# Designing a nanobody against Gem-associated protein 7

The target was Gem-associated protein 7 from Spizellomyces, possibly a single domain of it: MDITADLRGKLREQSLRFWLGITDRTPEASLHLYDRNVVTGKLRGTDSTAELFNIRDLKTPVGIYPEAQVRSGDVRYLTIEL

The starting nanobody, numbered sequentially along its chain, was: QVQLVESGGGLVQAGDSLRLSCAASGRTSSLKTEAWFRQAPGKEREFVAAIALSFGFTYYADSVRGRFTISKDNAKNTVNLRMNSLKSEDTAIYYCAADKSIFILFDDGDIDFDYWGQGTQVTVSS

Modelled complex:
């Protein structure tokens, strides 16, 4: 689902410094998905188009995935703990 | 604990401007995001605007983009919502909300925040 090109543009415009500062800490993030599921893990970064979030140790109801990619189009919102 | 108190609501005519303020008190240094939500009669509460406090990054619902501006007044420690070009569809109870997490929002719906104010009524007559 292609939710908003506007948000992806804002993520790029908010600058590399913002994203490097957040993802360098690999902070815990909670991803609230459109199917009402919540998954959590350590945010490692996003690709250059902000289409994918790279998550370490993604915790789901069926297990922990050491590395996972979550499409930004599937995410209603996410929270980042610093 | 954090307490949020909204002010600035009232009755205005379509086309007018109005400024809402949200005063935060208590352990406010832990807050990372402040936002405004609104709820019209018979509707679910919906997102209006948010600001990431440390970075100044702002988000707006599509229905208010270009008309509303969220900002932080560091001297008064308030978050303000300037509402220009008001429409009857903007009639609602406006809630201030705050959270200890950084939010990245993709959706205009209701979103659960750590702290909520009591709300202030905005009525826009035609």
């Amino acid at each position: 689902m292609d939710i908003t090109a506007d948000l992806r543009g804002k993520l790029r415009e908010q600058s590399l410094r913002f994203w490097l500062g957040i993802t360098d800490r690999t902070p815990e993030a909670s991803l609230h998905l459109y199917d009402r599921n919540v998954v959590t893990g350590k945010l490692r970064g996003t690709d250059s188009t902000a289409e994918l979030f790279n998550i370490r140790d993604l915790k789901t109801p069926v297990g922990i995935y050491p590395e996972a990619q979550v499409r930004s189009g599937d995410v209603r919102y996410l929270t980042i703990e610093l | 604990q954090v307490q949020l108190v909204e002010s600035g609501g009232g009755l205005v005519q379509a086309g007018d401007s109005l400024r809402l303020s949200c005063a935060a008190s208590g352990r406010t240094s832990s807050l990372k995001t402040e936002a405004w939500f609104r709820q019209a009669p018979g509707k679910e509460r919906e997102f209006v605007a948010a600001i990431a406090l440390s970075f100044g990054f702002t988000y707006y619902a599509d229905s208010v983009r270009g008309r509303f501006t969220i900002s932080k007044d560091n001297a008064k420690n308030t978050v303000n919502l300037r509402m220009n070009s008001l429409k009857s569809e903007d009639t609602a109870i406006y809630y201030c909300a705050a959270d200890k997490s950084i939010f990245i929002l993709f959706d205009d719906g209701d979103i659960d925040f750590d702290y909520w104010g009591q709300g202030t009524q905005v009525t826009v007559s035609s």

All structures and binding outcomes here are computational predictions, and none was measured.

## CDR3 and the target strand

The first variant changed the binder's Phe57 to Glu, Ser101 to His and Ile104 to Lys, and was a far poorer predicted binder than its parent, the starting design. Ile104, in CDR3, had rested against the target's Trp19, Leu78 and Ile80, with a backbone hydrogen bond to Leu78. The variant could not be placed reliably, but a charge in that greasy patch was a plausible cost. Target contacts from Phe57 to Gln14 and Ser101 to Thr79 were also at stake.

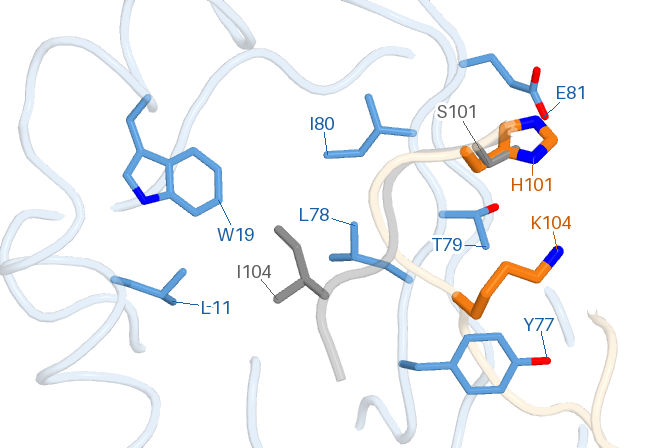
Ile104 to Lys and Ser101 to His, overlaid on the parent's pose near target Trp19, Leu78 and Thr79, with old side chains gray, new ones orange and target residues blue. Here and below, any dashes link polar atoms that lie close in one sampled model; only those that persist from model to model count as bonds in the text.

Changing Ile102 to Leu, Ile104 to Val and Ile111 to Phe was predicted to weaken binding. In the parent, Ile102 touched target Leu82 and bonded to the backbone of target Ile80, while Ile111 leaned on target Tyr77. All the replacements were hydrophobic, so shape may have mattered, though no dependable pose emerged to show how.

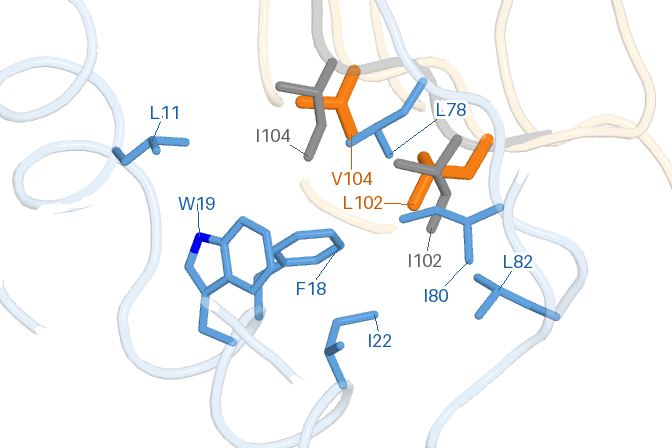
Ile104 to Val and Ile102 to Leu, near target Trp19, Leu78, Ile80 and Leu82.

Phe57 to Met with Ile104 to Arg was strongly disfavored by the calculation. The binding mode was uncertain. As with lysine, arginine may have been hard to bury beside the target's Trp19 and Leu78, although the change at 57 could also have contributed.

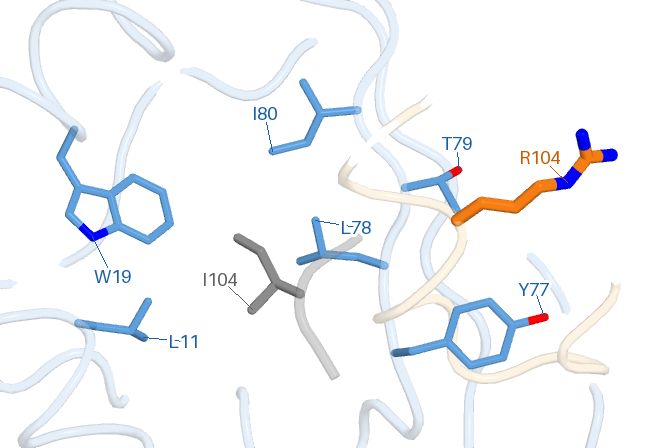
Ile104 to Arg, overlaid on the parent's pose beside target Trp19, Leu78 and Ile80.

## CDR2 and the middle of CDR3

A variant combining Phe55 to Arg, Phe57 to Leu, Ser101 to Phe and Phe106 to Ile left predicted binding about the same, and the parent stayed. In CDR2, Arg55 gave up the contact with target Phe18, but Leu57 picked it up. Phe101 reached target Glu81 as well as Thr79. Ile106 lost the target's Phe53 and a hydrogen bond to Tyr34, yet kept Leu7, Val75 and the backbone bond to Arg76. Gains and losses may have cancelled.

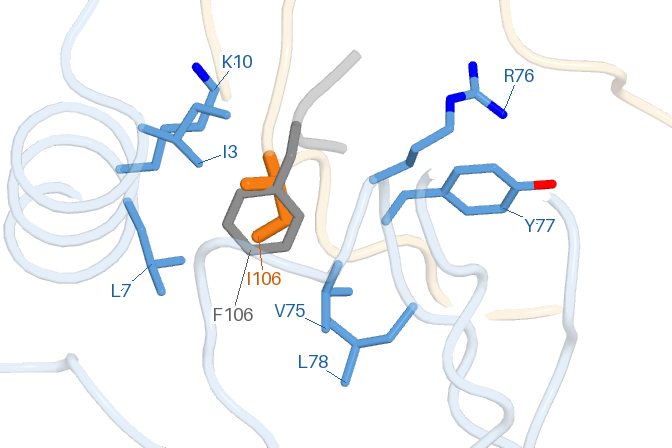
Phe106 to Ile, near target Leu7, Val75 and Arg76.

Phe106 to Pro together with Ile111 to Ser was expected to hurt badly. Proline has no backbone NH and restricts the chain, so it may have disrupted the pairing with target Arg76. Serine offered little surface for the target's Tyr77 ring. Without a trustworthy pose, both explanations remained inferences.

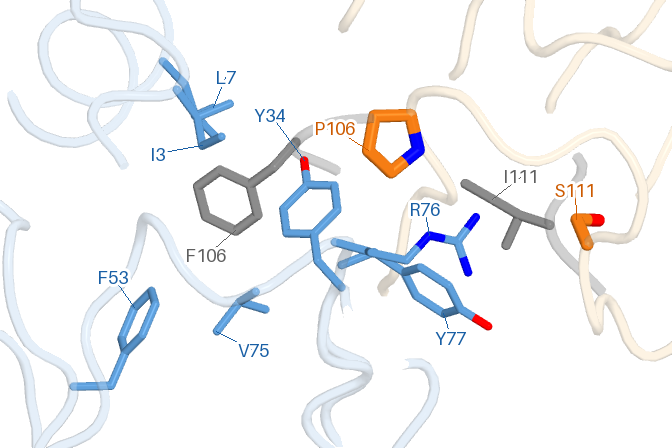
Phe106 to Pro and Ile111 to Ser, overlaid on the parent's pose near target Phe53, Arg76 and Tyr77.

Next came Tyr59 to Val, Ser101 to Gly and Asp107 to Glu, which gave a poorer predicted binder. The parent's Asp107 had formed a salt bridge with target Arg76 and touched target Tyr34, whereas Tyr59 only grazed the target. Glutamate kept the charge but moved it outward, and glycine could have loosened CDR3. The model was too uncertain to separate these effects.

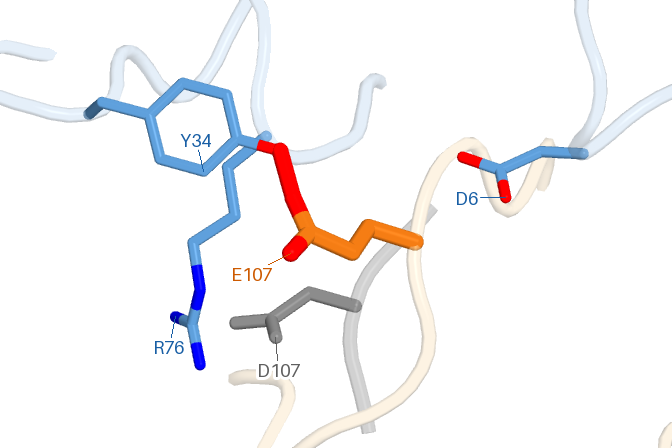
Asp107 to Glu, beside target Tyr34 and Arg76.

The calculation disfavored the combination of Phe55 to Met, Phe57 to Arg, Tyr59 to Phe and Ile111 to Lys. It removed the rings facing target Phe18 and Gln14 and put a charged side chain where isoleucine had met target Tyr77. Lost hydrophobic surface was a possible cause, but no clear arrangement of the complex was found.

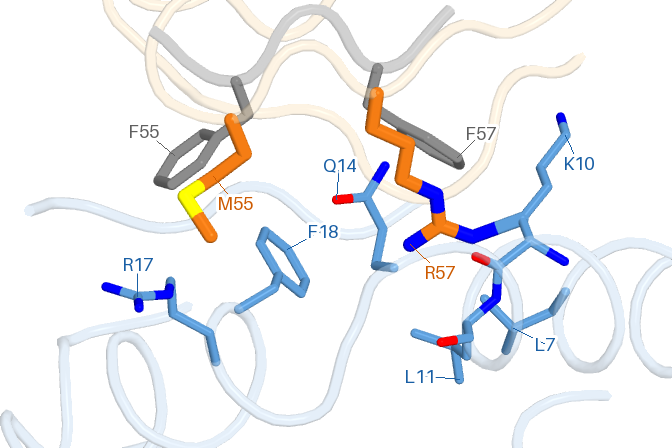
Phe57 to Arg and Phe55 to Met, near target Lys10, Gln14 and Phe18.

Pairing Phe57 to Leu with Phe103 to Gly was predicted to weaken binding sharply. Phe103 had lain across the target's Tyr77 and Thr79. This variant also lacked a reliable pose, but Leu57 had already appeared in a neutral combination, so suspicion fell more on glycine, which removed a side chain and added flexibility between residues bonded to the target strand.

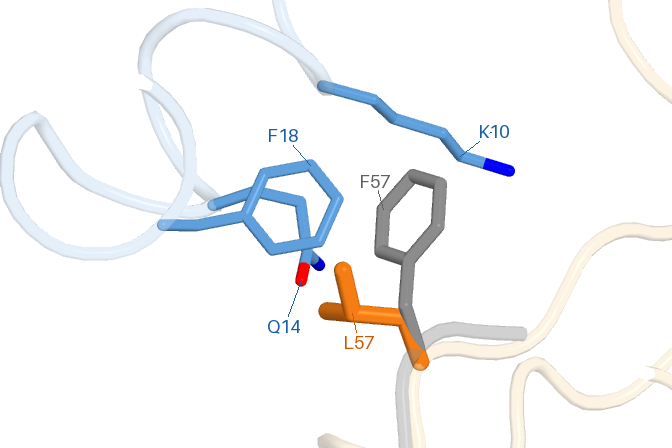
Phe57 to Leu, overlaid on the parent's pose near target Lys10, Gln14 and Phe18.

With Phe55 to Tyr, Ser101 to Arg, Phe106 to Val and Asp112 to Gln, predicted binding was essentially unchanged, so the starting design remained the parent. Val106 lost the phenylalanine's contacts and merely brushed target Tyr77, but the binder's Leu105 took over target Phe53 and Val75, and its Asp108 formed a salt bridge with target Arg76. Tyr55 added target Leu82. The loop appeared to compensate by putting a neighbor on the same hydrophobic patch.

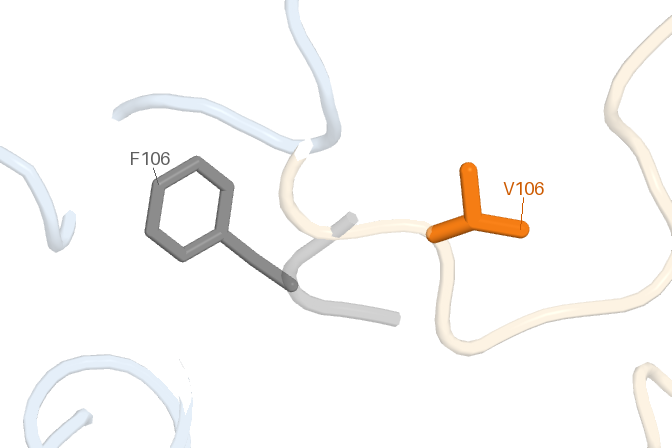
Phe106 to Val, with the old binder overlaid on the new pose and no target residue near enough to draw.

## Around target Lys10 and Phe18

Tyr59 to Asp and Leu105 to Arg together made a far better predicted binder, which became the new parent. The contacts did not explain why. Tyr59 had only skimmed target Leu7 and Lys10, and Asp59 had no consistent partner. Arg105 gave up leucine's contact with target Tyr77 and sat near the like charge of target Lys10. Neither mutation was tested alone, so neither could take the credit.

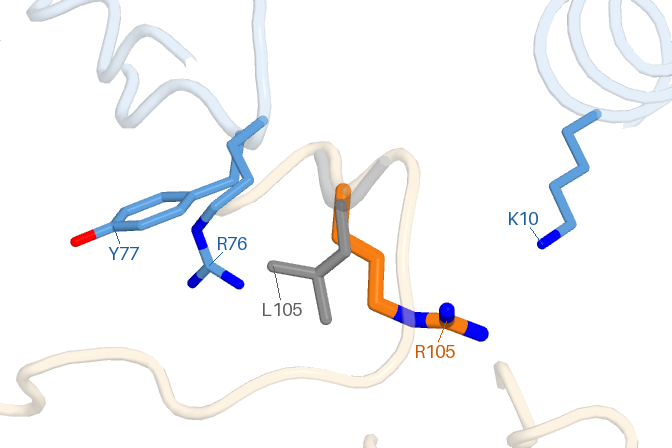
Leu105 to Arg, near target Lys10, Arg76 and Tyr77.

On this parent, Phe55 to Trp plus Ile111 to Arg was expected to hurt considerably. Phe55 had been touching the target's Phe18 and Leu82, and Ile111 its Tyr77. The larger ring may have fitted poorly, or position 111 may have been unsuited to a charge, but the pose was too doubtful to tell.

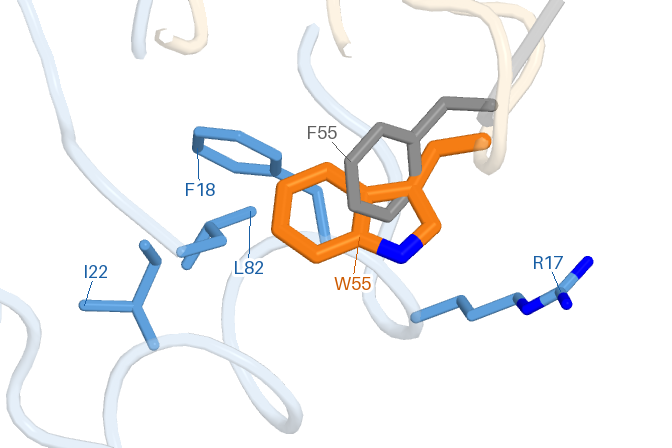
Phe55 to Trp, near target Phe18, Ile22 and Leu82.

## Along the strand from target Val75 to Leu82

The calculation favored Ser101 to Arg, Phe103 to Val and Phe106 to Leu, and all three were carried forward. Where serine had made only glancing contact, Arg101 lay against target Thr79 and Glu81, plausibly suiting that polar, acidic spot. Val103 touched the strand more lightly than phenylalanine had. Leu106 had fewer partners but retained target Phe53, Val75 and the backbone bond to Arg76, and the binder's Asp107 regained its own backbone bond to that arginine. Large rings were apparently dispensable at 103 and 106.

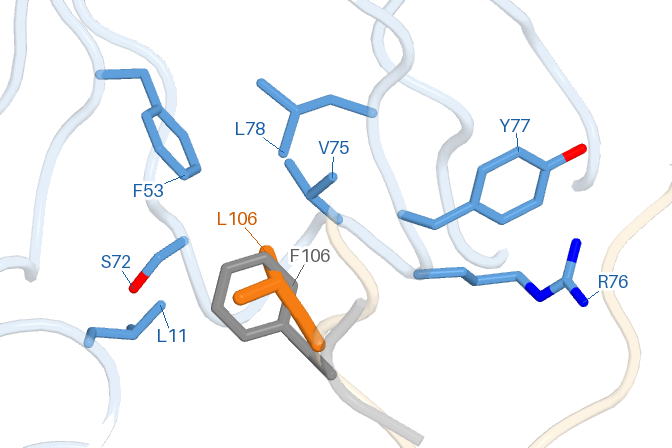
Phe106 to Leu, near target Phe53, Val75 and Arg76.

Ile102 to Ser with Asp107 to Gln was predicted to weaken binding. Ser102 kept the backbone bond to target Ile80 but lost the target's Phe18 and Leu82, and the binder's Ile104 slipped off target Trp19. Gln107 traded its hydrogen bond with target Tyr34 for bonds to the backbone of target Gly73 and Val75. The new polar contacts seemed not to repay the lost hydrophobic ones.

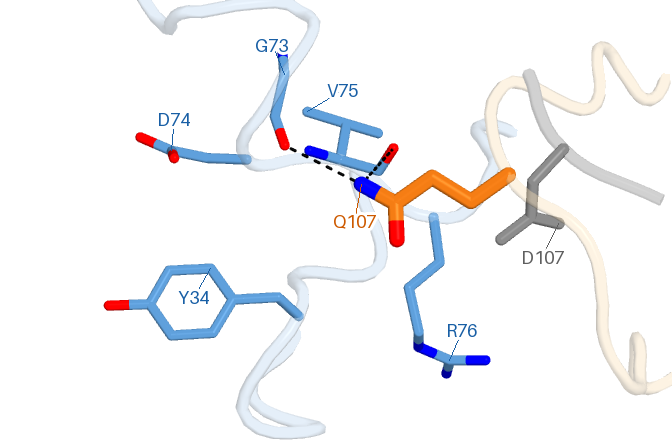
Asp107 to Gln, near target Tyr34, Gly73, Val75 and Arg76.

A variant carrying Arg101 to Met, Ile104 to Asp and Leu106 to Tyr was a much poorer predicted binder. No credible pose was available. Aspartate would be costly to bury against the target's Phe18, Trp19 and Leu78, where isoleucine had sat, although losing the arginine or adding a polar ring at 106 could also have mattered.

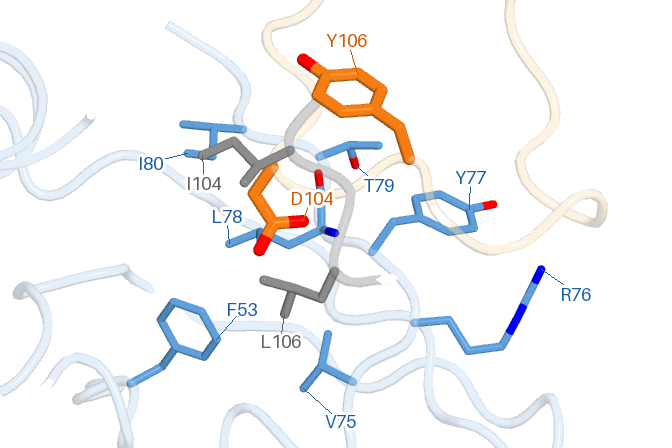
Leu106 to Tyr and Ile104 to Asp, overlaid on the parent's pose near target Phe53, Val75 and Leu78.

Phe55 to Val, Ile102 to Leu, Leu106 to Ile and Ile111 to Pro were together expected to help, and this variant became the parent. Val55 kept only target Phe18, while Leu102 covered the target's Ile22, Ile80 and Leu82, the first of which Phe55 had previously touched. Ile106 added target Ser72, Arg76 and Leu78 to its side of the interface. Pro111 stayed against target Tyr77 and may have stiffened the loop. The closer hydrophobic fit perhaps outweighed losses such as the bond from the binder's Asp107 to target Tyr34.

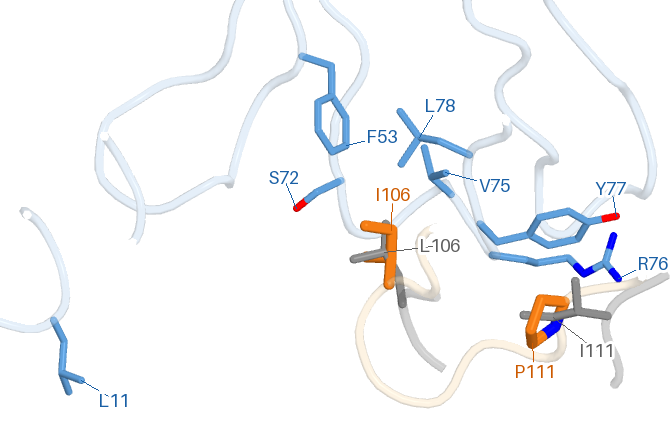
Leu106 to Ile and Ile111 to Pro, near target Phe53, Ser72, Val75 and Tyr77.

The set of Arg101 to Tyr, Leu102 to Thr, Arg105 to Tyr and Asp112 to Val was heavily disfavored by the calculation. The pose shifted. Tyr105 moved onto the target's Phe53, Ser72 and Val75, while the binder's Ile106 lost Phe53 and Ser72. Thr102 no longer reached target Ile22 or Leu82, Tyr101 lost target Glu81, and Ile104 left target Trp19. The new ring seemed to displace existing contacts more than add to them.

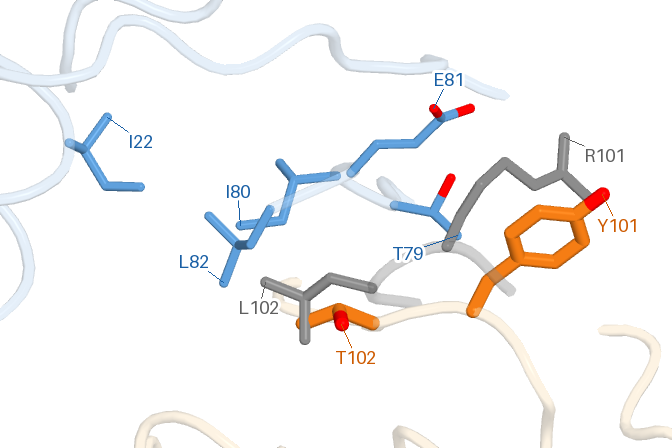
Leu102 to Thr and Arg101 to Tyr, near target Ile22, Thr79, Glu81 and Leu82.

Reverting Leu102 to Ile and Arg105 to Leu, along with changing Pro111 to Val, was predicted to weaken binding greatly. Ile102 fell short of target Ile22, and the binder's Arg101 lost target Glu81. Leu105 was as peripheral as arginine had been, Val111 still met target Tyr77, and some contacts with target Leu78 and Tyr34 returned. These modest changes did not account for so large a drop.

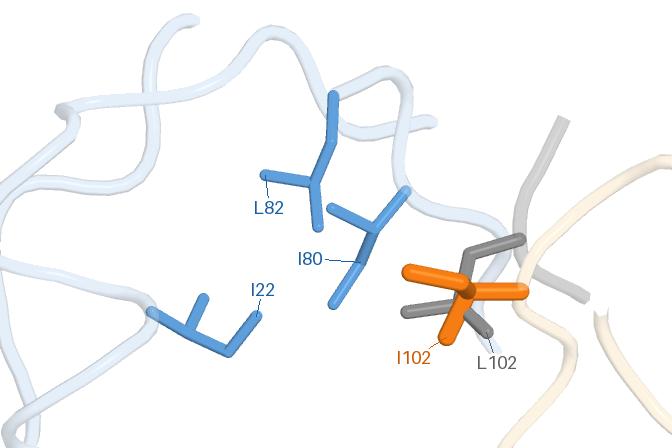
Leu102 to Ile, beside target Ile22, Ile80 and Leu82.

## The whole interface

The best design carried Val55, Asp59, Arg101, Leu102, Val103, Arg105, Ile106 and Pro111. It was a far better predicted binder than the start, with a confidently modelled interface.

Its sequence was: QVQLVESGGGLVQAGDSLRLSCAASGRTSSLKTEAWFRQAPGKEREFVAAIALSVGFTDYADSVRGRFTISKDNAKNTVNLRMNSLKSEDTAIYYCAADKRLVIRIDDGDPDFDYWGQGTQVTVSS

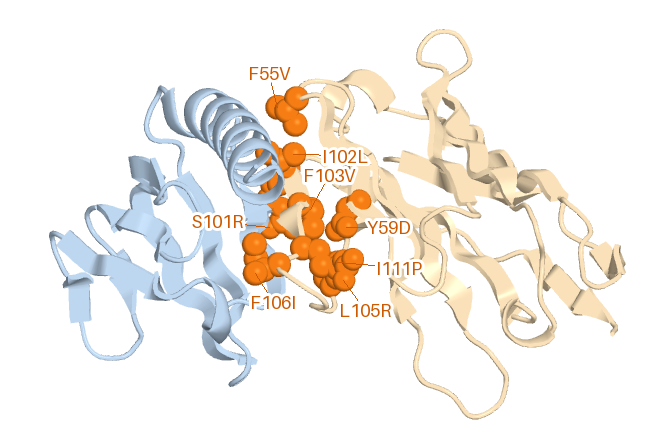
The final complex, with the target pale blue, the binder pale orange and side chains that differ from the start as orange spheres.

The predictions favored a CDR3 running along the target strand, with backbone hydrogen bonds from binder positions 102, 104 and 106 to target Ile80, Leu78 and Arg76. Those positions suited branched hydrophobic side chains: leucine at 102 for target Ile22 and Leu82, isoleucine at 104 for target Phe18 and Trp19, and isoleucine at 106 for target Phe53 and Val75.

Around that core, the calculation preferred designs with Arg101 beside target Glu81, compact Val103 and Pro111 against target Tyr77, and hydrophobic residues at 55 and 57 facing target Phe18. Asp59 and Arg105 arrived with a large predicted gain and were worth keeping, though their role was unexplained.

Disfavored variants suggested avoiding charge at 104, small polar residues at 102, glycine at 103, proline at 106, and polar or charged residues at 111. Because every mutation came with others, these preferences are best read as inferences from combinations.